# A nanobody on the helical face of a monooxygenase

The surface this nanobody covers is formed by two helical stretches and an adjoining loop of an antibiotic biosynthesis monooxygenase from Myxococcota. It mixes alanines and larger nonpolar side chains with a few charged ones. All structures and binding effects described here come from computation, not experiment.

Target sequence: MNEEIVWTLDGDIREGKQDELRALLSRASESVESEEAGTLGWEMFLSEDGTKLHALERYADSKAALAHLGGFAKIAKDFMAMVEVTGFAVYGAASEELRAAIADWQPRYHAPFGGFRR

Starting nanobody: QVQLVESGGGLVQAGDSLRLSCAASGRFSIRVTMGWFRQAPGKERERVASINYLAVTIDYADSVKGRFTISRDNAKRTLYLQMNTLKPEDTAVYYCAALDLVGDEYWGQGTQVTVSS

Backbone model:
Amino acid sequence: MNEEIVWTLDGDIREGKQDELRALLSRASESVESEEAGTLGWEMFLSEDGTKLHALERYADSKAALAHLGGFAKIAKDFMAMVEVTGFAVYGAASEELRAAIADWQPRYHAPFGGFRR
Amino acid sequence: QVQLVESGGGLVQAGDSLRLSCAASGRFSIRVTMGWFRQAPGKERERVASINYLAVTIDYADSVKGRFTISRDNAKRTLYLQMNTLKPEDTAVYYCAALDLVGDEYWGQGTQVTVSS
């Protein structure tokens, strides 16, 4: 039974903030990897012109995703100062609790429909 | 510019029920905690009930346990407080409050609840 939650976040990197954002995300990646066993993947991608961030994040279940949001609070102010979030998509059967927690980001939800992941 | 607007207060008799609503508008980062606070004349503001969305917990003040219920409607972006078996001691201005992921606090202007004997 697949309880995993995947989400993607799109954001515009504010002018002049790419290098600072890279440094923030590097430190955050180390913290997430060491502290969050339930965060199975946390990958940040840059558009070809360097102006947009696309995050791809995978969580063992809804509780793991909630725990990640608690940890993200430590850097959220700095992150939001560098990135304007423009999109947020969620894949999987998110729990009612997770849906409530992320509602303010107006996620586009996608239920499982077919396919597999190794 | 997050705004919180309370409604549903009023004058009622002891034993009556009231339901308070708190409508949220504007763009938040993630809201971590929402709750109801109250302040009676000559007293400090006290927490009545709160929801932590990340820990998935609800807390009530001892004085209201079993009588008050906090709830939410995410589609309407609204927080509720159902107040049953009201007592004169519940008379206060009731405030809706939120704490977001970046640490900012937001407060409504308050709604008066008056419970007569």
């Amino acid at each position: 039974m697949n309880e995993e939650i995947v989400w993607t976040l799109d954001g515009d990197i504010r002018e002049g903030k790419q290098d600072e954002l890279r440094a923030l995300l590097s430190r955050a990646s180390e913290s997430v990897e060491s502290e969050e066993a339930g965060t199975l993947g946390w990958e940040m991608f840059l558009s070809e012109d360097g102006t947009k961030l696309h995050a791809l994040e995978r969580y063992a279940d809804s509780k793991a995703a909630l725990a990640h949001l608690g940890g993200f609070a430590k850097i959220a102010k700095d992150f939001m100062a560098m990135v304007e979030v423009t999109g947020f998509a969620v894949y999987g059967a998110a729990s009612e609790e997770l849906r409530a927690a992320i509602a303010d980001w107006q996620p586009r939800y996608h239920a499982p429909f077919g396919g597999f992941r190794r | 510019q997050v705004q919180l607007v309370e409604s549903g207060g009023g004058l009622v008799q002891a034993g009556d029920s009231l339901r308070l609503s708190c409508a949220a508008s504007g763009r938040f980062s993630i809201r971590v905690t929402m709750g109801w606070f109250r302040q009676a004349p000559g007293k400090e503001r006290e927490r009545v009930a709160s929801i932590n969305y990340l820990a998935v917990t609800i807390d009530y003040a001892d004085s209201v346990k079993g009588r008050f219920t906090i709830s939410r409607d995410n589609a309407k972006r609204t927080l509720y407080l159902q107040m049953n078996t009201l007592k004169p001691e519940d008379t206060a201005v009731y405030y809706c409050a939120a704490l977001d992921l970046v640490g900012d606090e937001y407060w409504g202007q308050g709604t008066q609840v008056t419970v007569s004997s």

Residues are numbered sequentially along each chain, without an antibody numbering scheme. Every substitution is in the binder, and each variant is compared with the parent sequence, the best design up to that point.

## The CDR loops on the two helical stretches

Phe28His/Ser29Asp/Ile30Val/Leu54Ile, spanning CDR1 and CDR2, is predicted to be very damaging. In the parent, Phe28 rests on target Asp104, Ser29 grazes Asp104 and Trp105, Ile30 lies against Ile102 and Trp105, and Leu54 meets Leu69. The variant has no reliable pose. A new carboxylate near target Asp104 could be repulsive, but the four substitutions cannot be separated.

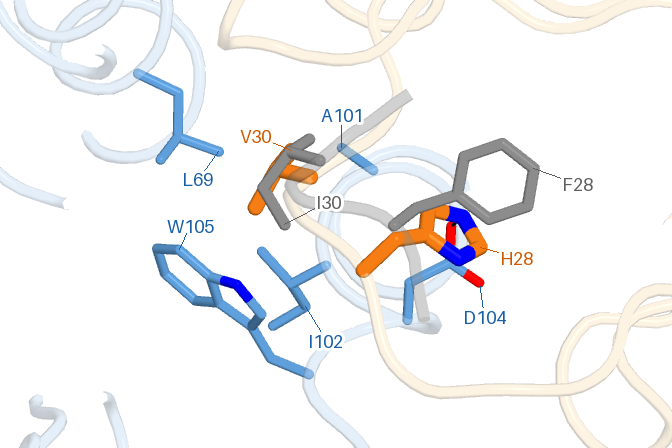
Ile30Val and Phe28His near target Leu69, Ala101, Ile102, Asp104 and Trp105, with old side chains in gray, new ones in orange and target residues in blue. These views use one predicted model apiece and draw its polar contacts as dashes; only those that persist from model to model count as bonds in the text.

Arg31Met, in CDR1, ranks far lower. Arg31 lies against target Asp104, forming both a salt bridge and a backbone hydrogen bond with it. Methionine is uncharged, and the model can no longer place the binder with confidence. This parent probably relies on that charge pairing.

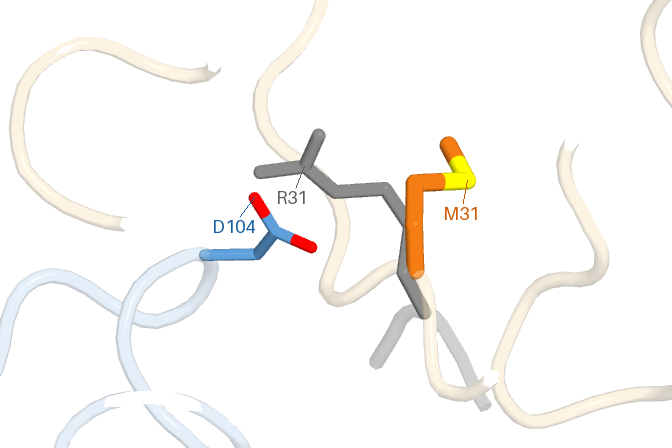
Arg31Met laid onto the parent's pose, beside target Asp104.

With Leu101Pro in CDR3, the nanobody is much less likely to bind, by the model. Leu101 covers a nonpolar patch of target Phe72, Ala73 and Ala76, and no dependable pose remains without it. Proline has less reach and restricts the backbone, either of which could matter.

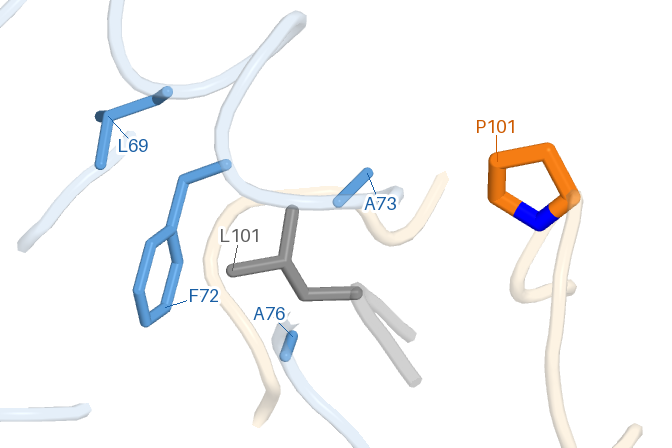
Leu101Pro laid onto the parent's pose, near target Leu69, Phe72, Ala73 and Ala76.

Phe28Tyr, in CDR1, is computed to be highly unfavorable. The phenylalanine ring sits against target Asp104, and tyrosine adds only a hydroxyl, yet the pose becomes uncertain. The contacts do not explain so large an effect. The parent sequence is still the starting one.

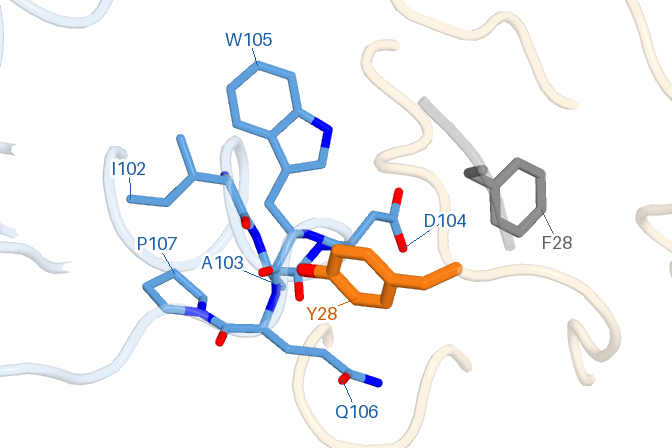
Phe28Tyr laid onto the parent's pose, beside target residues Ile102 through Pro107.

## Around target Asp104 and Trp105

Phe28Arg/Arg31Met/Thr33Val/Val56Pro, in CDR1 and CDR2, is predicted to be advantageous and becomes the parent sequence. Arg28 keeps the contact with target Asp104 and also reaches Gln106, to which it hydrogen-bonds. Met31 only brushes Ala101 and Asp104. Position 33 has no consistent target contact before or after, and Pro56 lies against Glu97 as valine did.

Elsewhere, binder Tyr53 gains contact with target Ala100. Framework Arg72 trades its packing against Ala100 for a hydrogen bond to that residue's backbone and a salt bridge with Asp104. Arg31Met, costly alone, is thus accommodated here, perhaps because other arginines now attend to Asp104. No single substitution can take the credit.

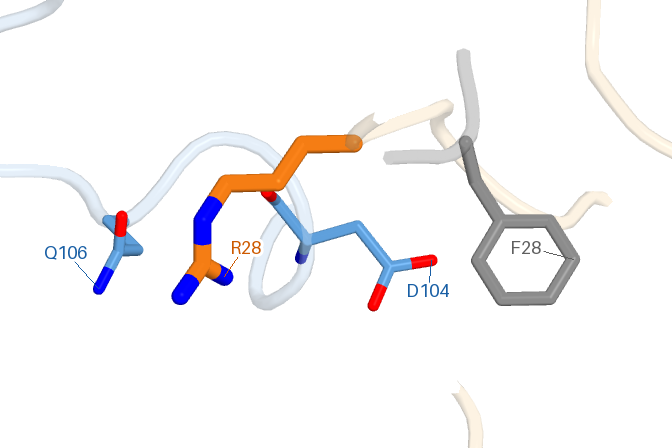
Phe28Arg with target Asp104 and Gln106.

The CDR1 pair Arg28Gly/Ser29Lys is predicted to be tolerated, ranking about level with the parent, which is kept. Gly28 makes no lasting contact, and Lys29 just grazes target Asp104. Binder Ile30 shifts from Ile102 to Asp104, while Leu101 picks up Trp105. The lysine may make up for the lost arginine by keeping positive charge nearby, although it forms no salt bridge.

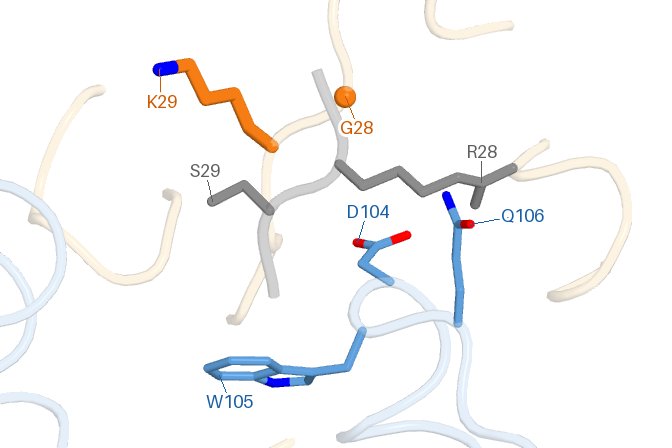
Arg28Gly/Ser29Lys near target Asp104, Trp105 and Gln106.

Ile30His, also in CDR1, ranks lower. Isoleucine lies against target Ile102 and Trp105, whereas histidine touches Asp104 and Trp105. A polar ring seems a poorer match for the hydrophobic surface there.

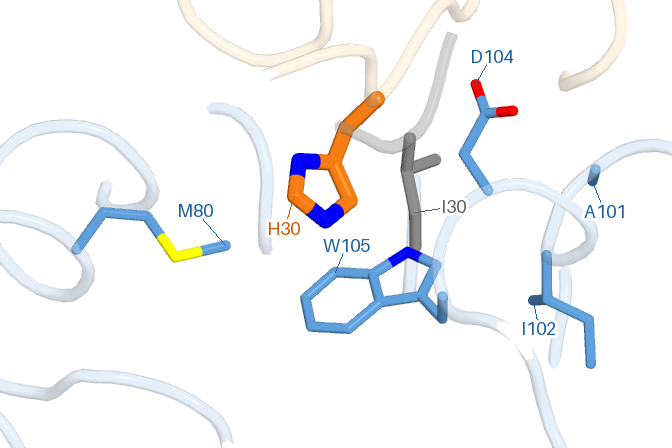
Ile30His among target Met80, Ala101, Ile102, Asp104 and Trp105.

## From target Ala100 to Gln106, and the Met80 edge

Ser29Thr/Tyr53Phe, in CDR1 and CDR2, is computed to be favorable, and both substitutions are carried forward. Thr29 skims target Asp104 and Trp105 as serine did, and Phe53 covers Ala100 and Ala101 as tyrosine did. Removing a hydroxyl may suit those alanines, but the unchanged contacts do not show which substitution helps.

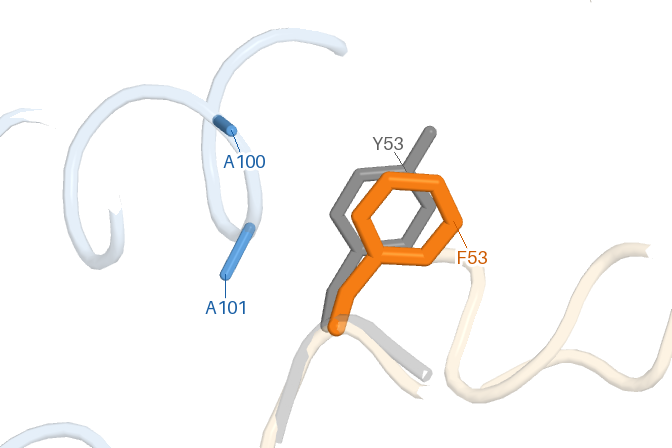
Tyr53Phe against target Ala100 and Ala101.

Ile30Thr, in CDR1, makes binding far less likely, by the model. Threonine stays against target Trp105 and even hydrogen-bonds to it, but no longer reaches Ile102. The new bond apparently cannot repay the loss of nonpolar bulk.

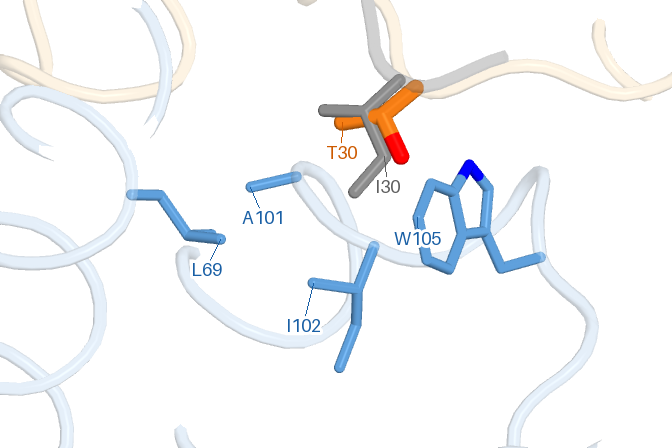
Ile30Thr near target Leu69, Ala101, Ile102 and Trp105.

Arg28Gln/Val102Tyr, in CDR1 and CDR3, ranks much lower. In the current parent, Arg28 forms a salt bridge with target Asp104 as well as its hydrogen bond to Gln106, and Val102 nestles against Ala76, Lys77 and Met80. The variant finds no trustworthy pose. Lost charge, crowding by the tyrosine ring, or both could be responsible.

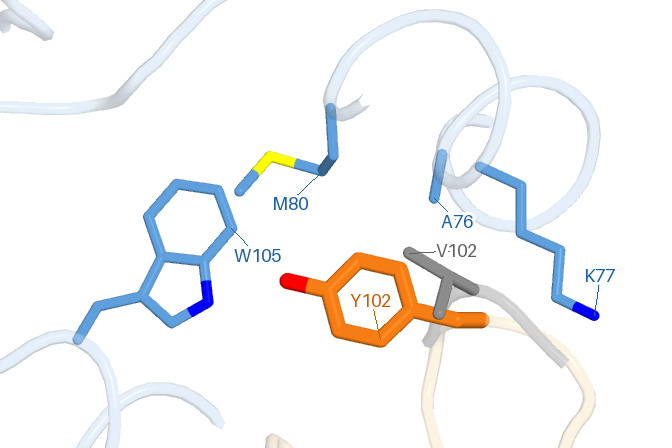
Val102Tyr near target Ala76, Lys77, Met80 and Trp105.

Phe53Lys, in CDR2, is predicted to be strongly damaging. Lysine still touches target Ala100 and Ala101, and adds a hydrogen bond to the Ala100 backbone and a salt bridge with Asp104. Binder Leu101 gains Trp105, but Arg28 loses its packing against Asp104. A ring probably covers the alanines better, and the lysine may compete with the arginines already around Asp104.

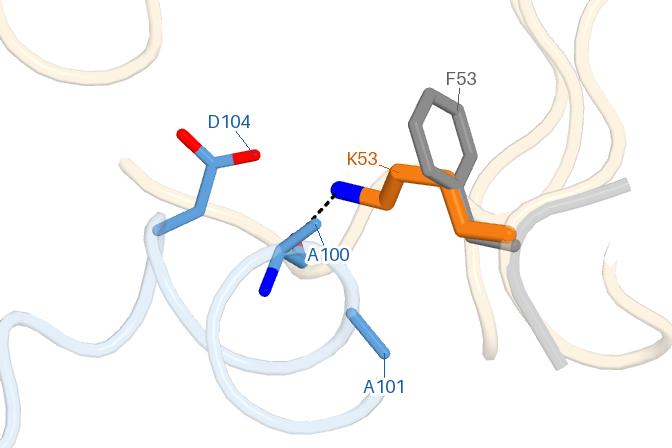
Phe53Lys with target Ala100, Ala101 and Asp104.

The model finds Arg28Pro, in CDR1, very unfavorable. Proline touches only target Trp105, giving up the salt bridge with Asp104 and the hydrogen bond to Gln106. Unlike the glycine variant, this one has no neighboring lysine to replace the charge, and proline may also distort the loop.

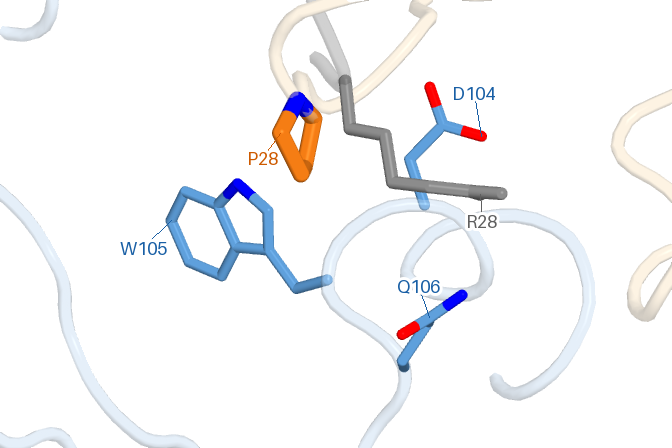
Arg28Pro near target Asp104, Trp105 and Gln106.

Ile30Leu, in CDR1, ranks higher and enters the parent sequence. Leucine retains the contacts with target Ile102 and Trp105 and adds Asp104. It is as nonpolar as isoleucine but branches farther from the backbone, which plausibly gives a closer fit.

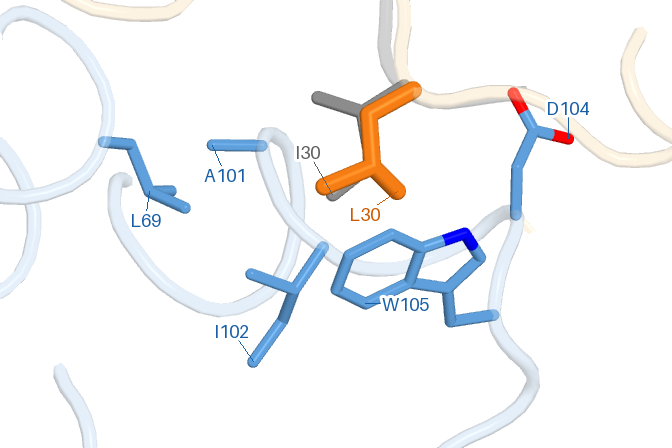
Ile30Leu among target Leu69, Ala101, Ile102, Asp104 and Trp105.

## The rim of the site and its nonpolar patches

Arg28Gln/Pro56His, in CDR1 and CDR2, is computed to be markedly unfavorable. Gln28 leaves target Asp104 and Gln106 to lie against Trp105 and hydrogen-bond to its backbone. His56 keeps the Glu97 contact and adds Leu66. Binder Met31 gains a backbone hydrogen bond to Asp104, and framework Arg77 meets Gln106. The lost charge is a likely cause, though the histidine may contribute.

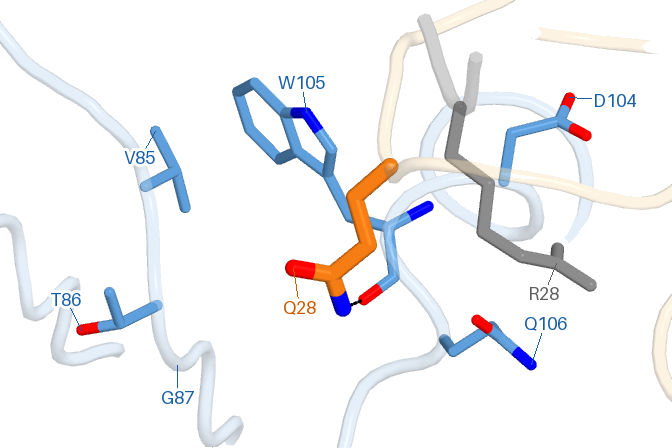
Arg28Gln near target Val85, Thr86, Gly87, Asp104, Trp105 and Gln106.

Leu30Ala/Leu54Arg/Pro56Ser/Leu101Gly, across all three CDRs, is far less likely to bind, by the model. It strips nonpolar contact from four places: Leu30 on target Ile102, Asp104 and Trp105; Leu54 on Leu69; Pro56 on Glu97; and Leu101 on Phe72, Ala73 and Ala76. No convincing pose survives, and the share of each substitution is unknown.

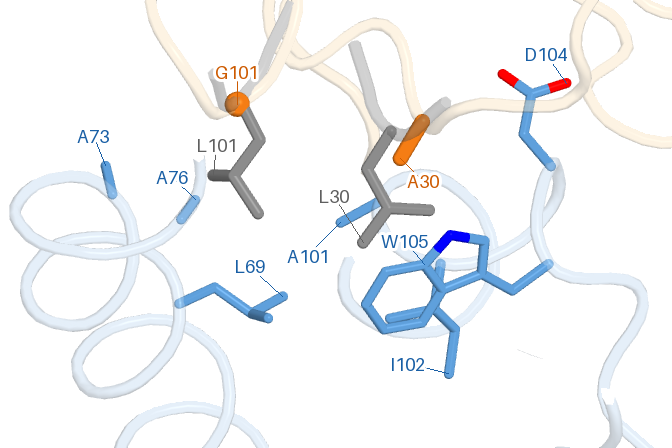
Leu30Ala and Leu101Gly laid onto the parent's pose, near target Leu69, Ala73, Ala76, Ala101, Ile102, Asp104 and Trp105.

Arg28Leu, in CDR1, ranks far below the parent. Leucine still touches target Gln106, but can neither hydrogen-bond to it nor pair with Asp104. This single substitution suggests that arginine's charged tip matters in this background.

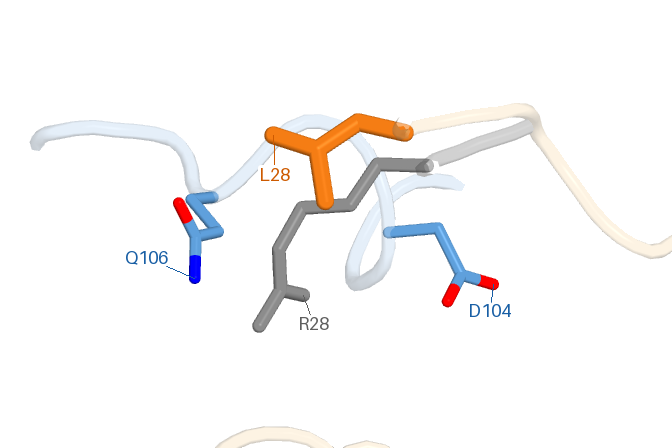
Arg28Leu beside target Asp104 and Gln106.

Phe53Lys, in CDR2 and now alongside Leu30, is again predicted to be severely damaging. Lysine makes the same contacts with target Ala100, Ala101 and Asp104 as before. Binder Met31 gains a backbone hydrogen bond to Asp104 and Leu101 reaches Trp105. However, Arg28 and Leu30 both lose their packing against Asp104, and Arg77 loses its salt bridge. The new charge appears to displace existing interactions.

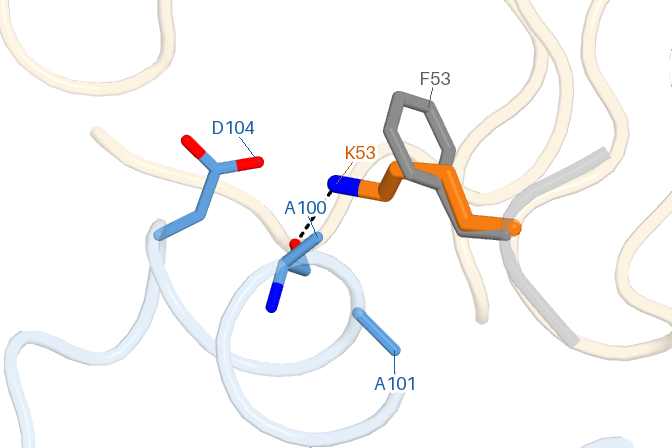
Phe53Lys in the Leu30 parent, with target Ala100, Ala101 and Asp104.

## The assembled interface

The best design is the Ile30Leu variant, which carries Phe28Arg/Ser29Thr/Ile30Leu/Arg31Met/Thr33Val/Tyr53Phe/Val56Pro relative to the start. It ranks far higher than the starting nanobody, and its interface is predicted with confidence.

Final nanobody: QVQLVESGGGLVQAGDSLRLSCAASGRRTLMVVMGWFRQAPGKERERVASINFLAPTIDYADSVKGRFTISRDNAKRTLYLQMNTLKPEDTAVYYCAALDLVGDEYWGQGTQVTVSS

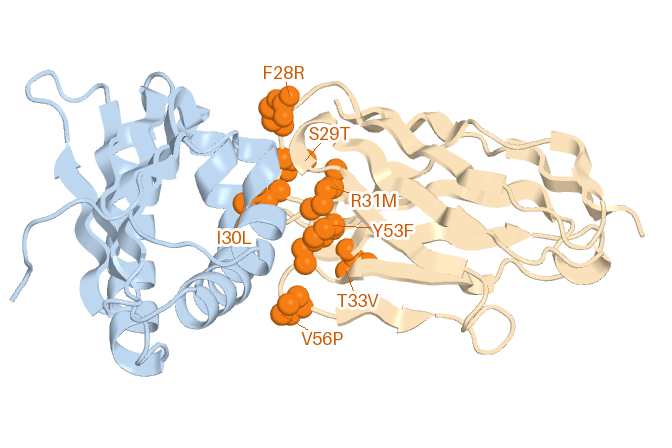
The whole final complex, with the target in pale blue, the binder in pale orange and side chains that differ from the start as orange spheres.

The predictions favor positive charge around target Asp104, supplied by binder Arg28 and framework Arg72 and Arg77, with Arg28 also hydrogen-bonding to Gln106. The CDR1 charge seems able to move, since designs carrying it at position 29 or 31 also hold up.

Around that center, they favor nonpolar side chains: leucine at binder position 30 for target Ile102 and Trp105, and an aromatic ring at 53 for Ala100 and Ala101. Leu101 covers Phe72, Ala73 and Ala76, and Val102 covers Ala76, Lys77 and Met80. Leu54 on Leu69, Pro56 on Glu97 and framework Asn74 on Ala100 and Ala103 complete the interface. Of these five positions, only 101 is tested alone.

The predictions disfavor leaving CDR1 without a positive charge, a polar side chain at 30, lysine at 53 and proline at 101. On this surface, an extra hydrogen bond or salt bridge is not expected to help if it costs nonpolar packing.